Nanobody design against a Penicillium CBM-cenC domain-containing protein

The starting design is a nanobody that lies against the strands and neighbouring loops of a CBM-cenC domain-containing protein from Penicillium, using its framework as well as its CDR loops. The structures and outcomes here are model-based predictions, untested by experiment. Numbering is sequential along each chain.

Target: MALSACNVVSNPSFETGILNPWHASAVDVAKISNGTTAYSGNYFLNLQTAVGNRGNTISQSLKHLKPRSKYDFSVQVQMPSPSGSSYCSVYVYAGRNATVGAIASAQLFSFGEWTEVTGSYIARRDHDILNIVAACDSEDSSVTGNVLIDNISLTSGQCVWASD

Starting design: QVQLVESGGGLVQAGGSLRLSCAASGIEFDDFDMGWYRQAPGKERELVAGINSDGGDTYYADSVKGRFTISRDNAKNTVYLQMNSLKPEDTAVYYCAAILFELGLTFYWGQGTQVTVSS

The binder's framework residues Arg45 and Leu47 form backbone hydrogen bonds with target Gln107 and Ser105, while its Asp62 makes a salt bridge with target Lys70. CDR1 and CDR2 meet the target loop around Thr99, and CDR3 covers the strands carrying Ser89, Tyr91, Val133 and Ala135. All mutations are in the binder.

In terms of predicted binding, the first round, Tyr59Phe + Gly104Asn, is a large step backward from the starting design. Tyr59 in CDR2 packs against target Ala102 and hydrogen-bonds to the backbone of target Ile103, while Gly104 in CDR3 grazes target Gly55. The variant cannot be placed reliably. The missing hydroxyl or the added bulk at 104 could be responsible.

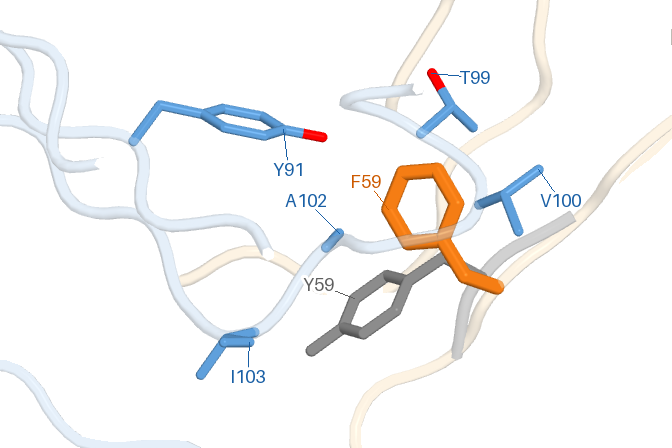
Tyr59Phe near target Ala102 and Ile103, laid onto the earlier pose, with the old side chain gray, the new one orange and target residues blue. Each close-up shows one of several predicted models, with close polar atoms joined by dashes; the text counts only contacts that most of the models share.

With Leu105Asp + Phe107Tyr, the binder is expected to bind much less tightly. In CDR3, Leu105 rests on target Val133 and Ala135 and makes a backbone hydrogen bond with Gly55, and Phe107 rests on target Ser89. No dependable pose emerges. A carboxylate probably suits that nonpolar patch poorly, though the tyrosine may share the blame.

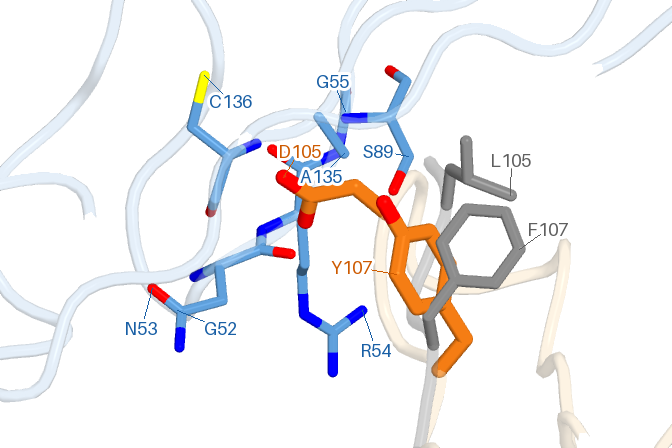
Leu105Asp + Phe107Tyr, laid onto the earlier pose near target Gly55, Ser89 and Ala135.

The predicted affinity of the Tyr59Met variant, set against the running best, comes out behind. Methionine still packs against target Ala102 but loses the hydrogen bond to Ile103, suggesting that packing alone does not replace tyrosine.

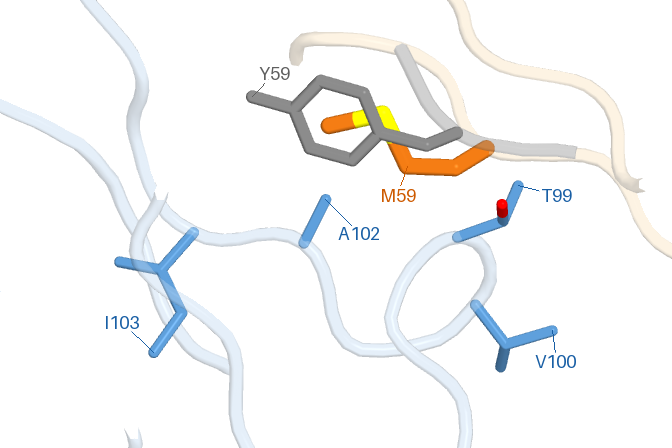
Tyr59Met beside target Ala102 and Ile103.

Tyr59Leu gives a large loss in predicted affinity, and its position on the target is uncertain. Leucine likewise has no hydroxyl to offer the backbone of target Ile103. It may fare worse than methionine because it is shorter and less adaptable.

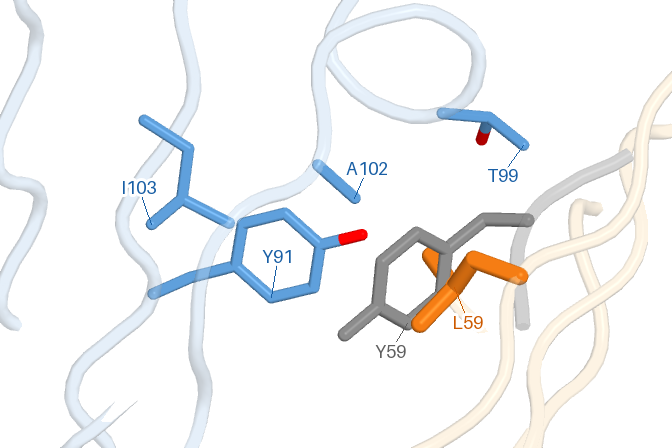
Tyr59Leu with target Tyr91, Thr99, Ala102 and Ile103.

For modelled binding, Ile99Asp is a major setback. Ile99 in CDR3 only brushes target Tyr91, yet the variant finds no convincing pose. That light contact explains little, although a charge here might disturb the loop or be costly to bury.

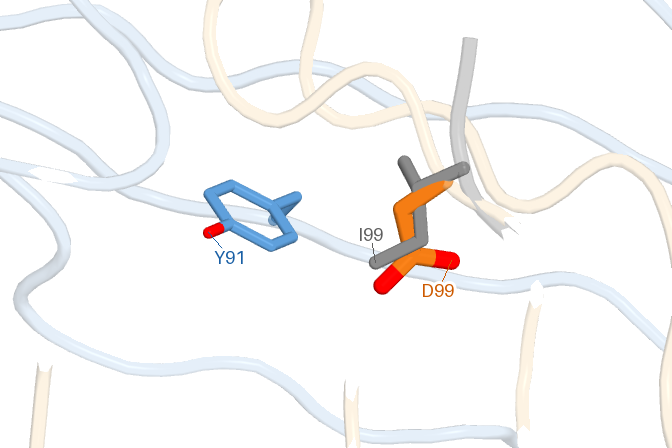
Ile99Asp, laid onto the earlier pose near target Tyr91.

With Asp33Ser + Gly50Ala, the binder is expected to bind much more tightly, and this becomes the running best. Asp33 in CDR1 hydrogen-bonds to target Thr99, whereas serine just skims it. At CDR2 position 50, glycine grazes Thr99 and alanine also reaches target Tyr91. Elsewhere, binder Asp57 gains a hydrogen bond to target Asn97. Shedding a partly buried charge or filling a small gap could each help, but the round does not separate them.

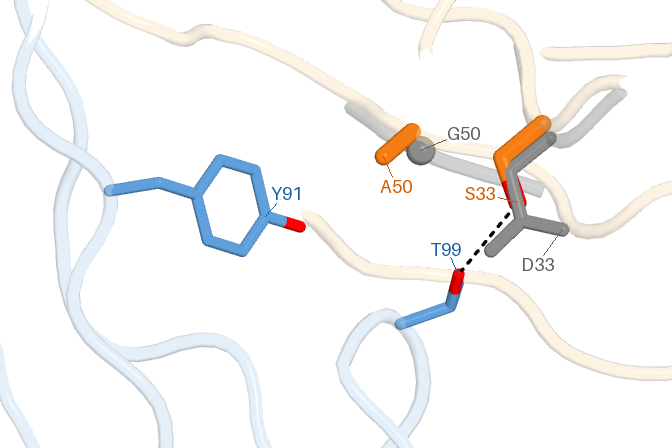
Asp33Ser + Gly50Ala beside target Tyr91 and Thr99.

The computed affinity of Thr106Val falls far behind the new running best. Thr106 in CDR3 makes only glancing contact with target Asn53 and Arg54, and the valine variant has no reliable pose. The contacts do not explain so large an effect from a side chain of similar size.

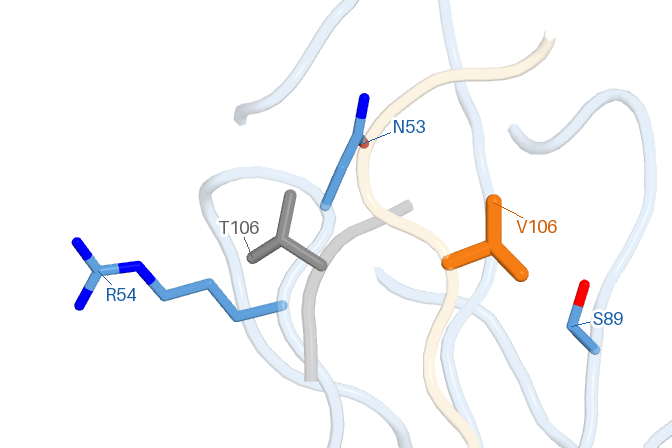
Thr106Val, laid onto the earlier pose near target Asn53, Arg54 and Ser89.

Leu105Lys brings a steep drop in predicted affinity. Where leucine covers target Val133 and Ala135, lysine yields no trustworthy placement. Together with the aspartate variant, this suggests that the patch tolerates neither sign of charge.

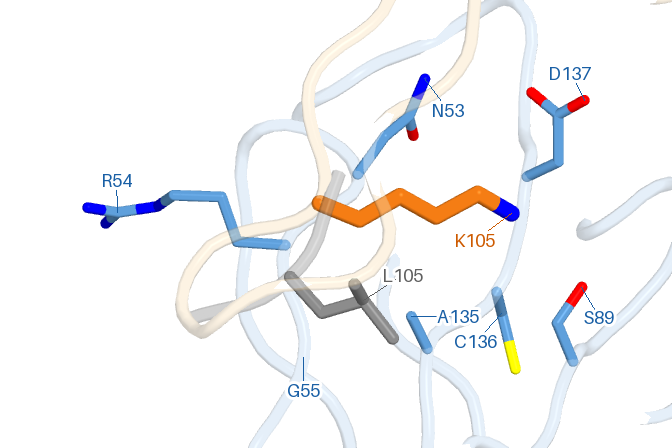
Leu105Lys with target Gly55, Ala135 and Asp137.

In terms of predicted binding, Ser33Asn is a large step backward. Asparagine restores a hydrogen bond to target Thr99, which serine scarcely touches. Since the aspartate design also has that bond and trails the serine design, small size may matter more here than hydrogen bonding.

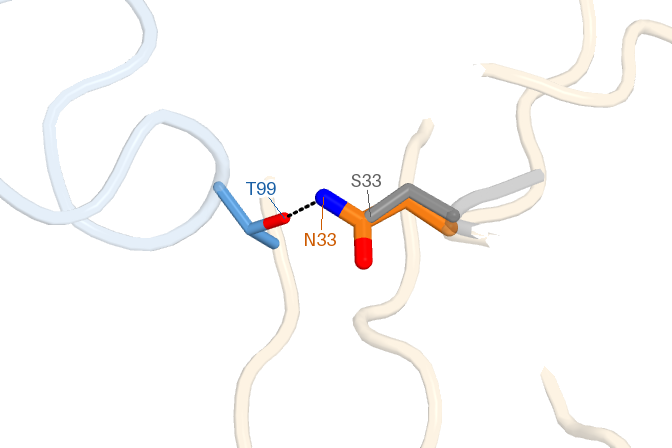
Ser33Asn beside target Thr99.

With Ile51Leu, the binder is expected to bind far more weakly. Both side chains at this CDR2 position lie at the very edge of contact with target Thr99, so the interface offers no explanation. Isoleucine may help support the binder's own loop.

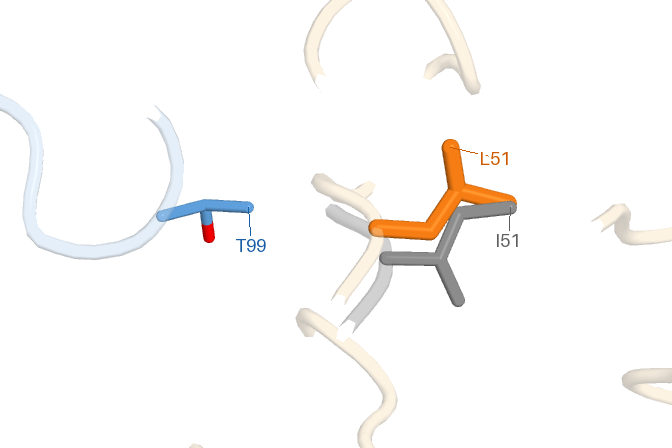
Ile51Leu near target Thr99.

The modelled affinity of Ala50Met + Phe101Tyr comes out far behind the running best. Ala50 sits lightly against target Tyr91 and Thr99, and Phe101 in CDR3 packs against target Tyr91 and Ala98. The variant has no settled pose. Both replacements are larger and could crowd this shared area.

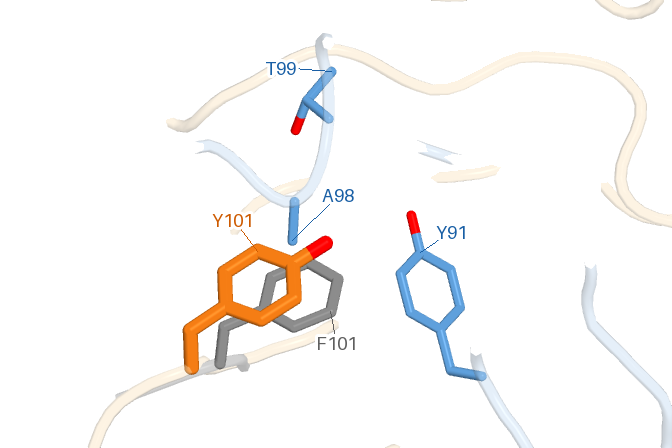
Phe101Tyr with target Tyr91, Ala98 and Thr99.

Phe101Tyr alone gives a large loss in predicted affinity. The ring keeps its packing against target Tyr91 and Ala98 and adds a hydrogen bond to Tyr91, which perhaps fails to repay the cost of burying a hydroxyl. This mutation could account for the previous round, leaving the effect of Ala50Met unknown.

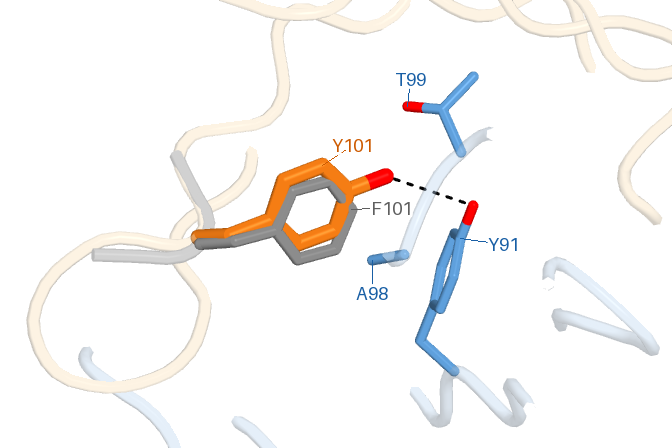
Phe101Tyr beside target Tyr91 and Ala98.

For computed binding, Tyr59Ile is a long way down from the running best. Isoleucine keeps the contact with target Ala102 but not the hydrogen bond to Ile103. Binder Leu47 also leaves target Tyr91, and the hydrogen bonds from binder Asp57 to Asn97 and binder Leu105 to Gly55 disappear. Binder Glu44 gains one to the backbone of target Ser110. These scattered changes suggest that Tyr59 helps seat the whole interface.

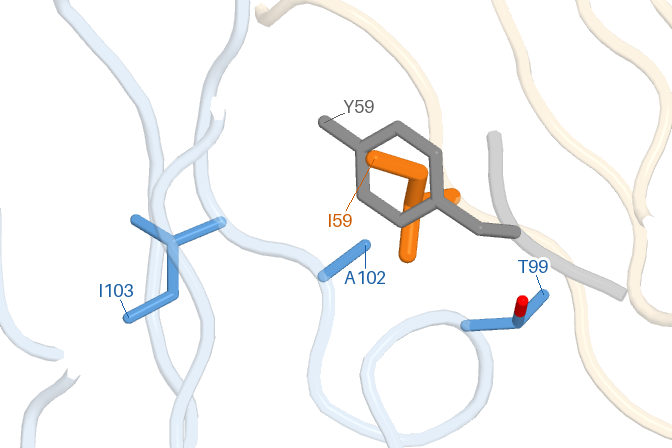
Tyr59Ile beside target Ala102 and Ile103.

With Thr58Asn + Phe101Leu, the binder is expected to bind much less tightly. Thr58 in CDR2 hardly contacts target Thr99, while Phe101 lies against target Tyr91 and Ala98. The variant cannot be positioned with confidence. Losing the aromatic ring is a plausible cause, but neither mutation is tried alone.

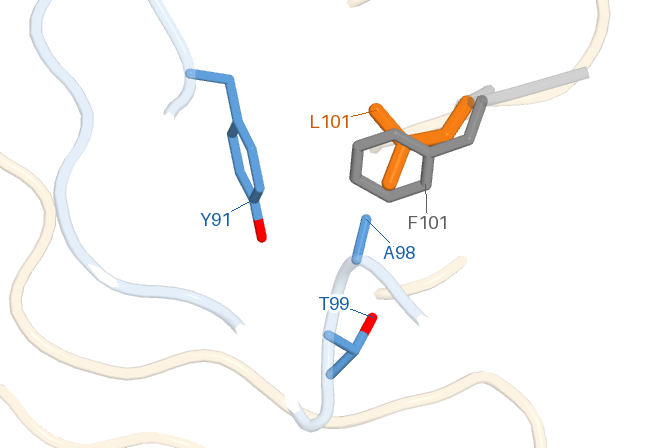
Phe101Leu with target Tyr91, Ala98 and Thr99.

The predicted affinity of Leu105Met comes out ahead, making it the running best. Methionine keeps the backbone hydrogen bond to target Gly55 and the packing on Val133, and trades Ala135 for Tyr91. Binder Gly104 also gains a backbone hydrogen bond with Gly55. A flexible, uncharged side chain seems to reach the aromatic surface while letting the loop settle.

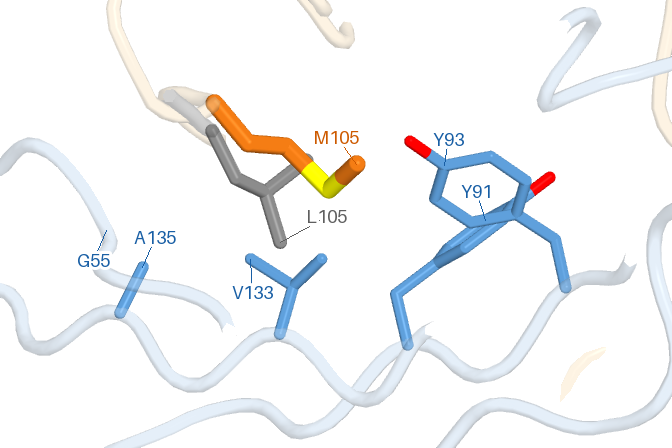
Leu105Met among target Gly55, Tyr91, Tyr93, Val133 and Ala135.

Asn52Leu + Tyr59Phe gives a heavy loss in predicted affinity. In CDR2, Asn52 leaves target Thr99 and Tyr59 leaves target Ala102 and Ile103. The binder adopts a different pose, with Leu52 against target Asn20 and Phe59 against target Ile18. This fits a need for the tyrosine hydroxyl, although Asn52Leu may contribute.

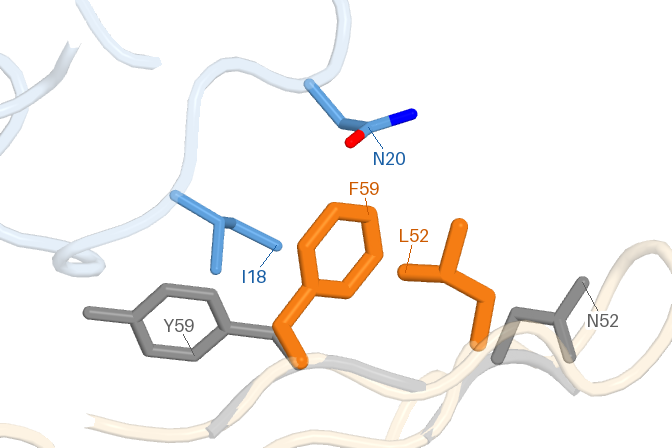
Asn52Leu + Tyr59Phe near target Ile18 and Asn20, with the old binder laid onto the new pose.

In terms of predicted binding, Thr58Ser + Thr106Leu is an improvement and becomes the running best. Ser58 stays marginal to target Thr99, but Leu106 packs against target Asn53 and Arg54, which threonine only brushes. Binder Asp57 loses its hydrogen bond to target Asn97 and its packing on Thr99. Leucine may reach the nonpolar parts of these side chains where the shorter valine cannot, though the credit belongs to the pair.

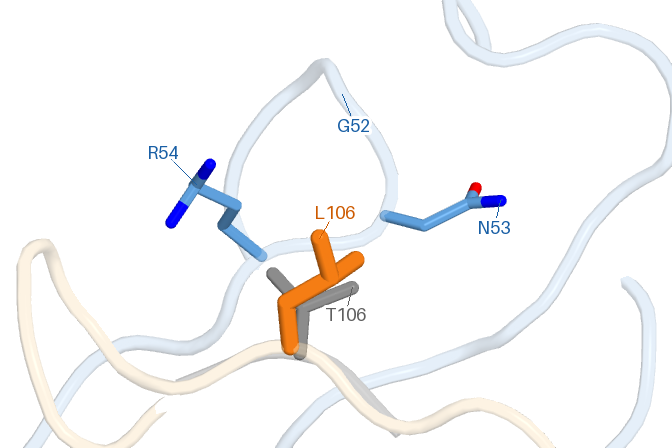
Thr106Leu beside target Gly52, Asn53 and Arg54.

With Phe101Ile + Phe107Leu, the binder is expected to bind far less tightly. Ile101 keeps target Ala98 but exchanges Tyr91 for Tyr93. Phe107, by now packed against target Ser89, Tyr91 and Ala135, becomes a leucine that merely grazes Ser89. The pose shifts, breaking the contacts of binder Glu44 with Thr115, binder Leu103 with Arg54 and binder Gly104 with Gly55. The smaller side chains probably cover this surface poorly, though their separate effects are unknown.

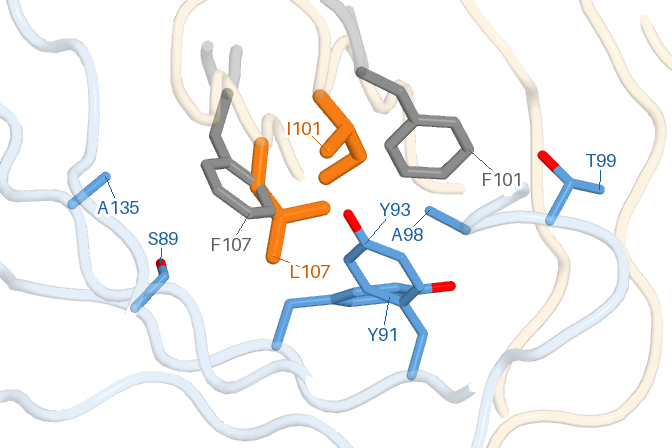
Phe101Ile + Phe107Leu with target Ser89, Tyr91, Tyr93, Ala98 and Ala135.

The best design overall carries Asp33Ser + Gly50Ala + Thr58Ser + Leu105Met + Thr106Leu. It is predicted to bind far better than the start, with a confidently modelled interface.

Final design: QVQLVESGGGLVQAGGSLRLSCAASGIEFDDFSMGWYRQAPGKERELVAAINSDGGDSYYADSVKGRFTISRDNAKNTVYLQMNSLKPEDTAVYYCAAILFELGMLFYWGQGTQVTVSS

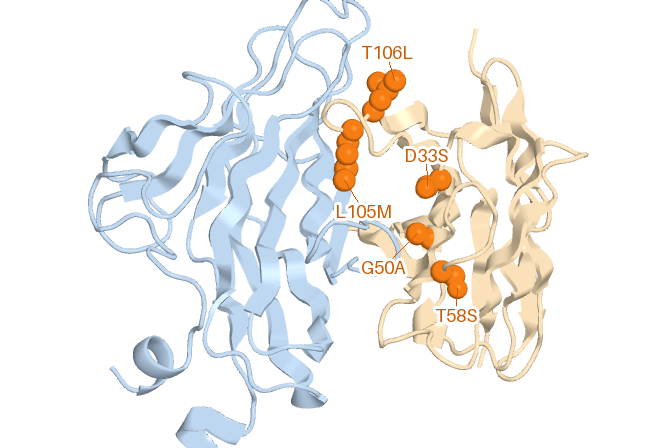
The final complex, with the target pale blue, the binder pale orange and side chains that differ from the start as orange spheres.

The predictions favor a binder that covers the surface around target Tyr91 with nonpolar CDR3 side chains: phenylalanine at 101 and 107, and methionine at 105, where it meets target Tyr91, Tyr93 and Val133. The backbone of binder residues 104 and 105 should stay hydrogen-bonded to target Gly55. In CDR2 they favor Tyr59, which both packs against target Ala102 and bonds to the backbone of Ile103. Small residues at binder positions 33 and 50 are favored as a pair, as are Ser58 and Leu106. The framework contacts of binder Tyr37, Arg45, Leu47 and Asp62 persist in the final model, though none is probed by mutation.

The predictions argue against charge at binder positions 99 and 105, replacing Tyr59, and the seemingly mild Ile51Leu and Thr106Val. They also disfavor Asn33 and Tyr101, each of which adds a hydrogen bond to the target yet lowers the expected affinity.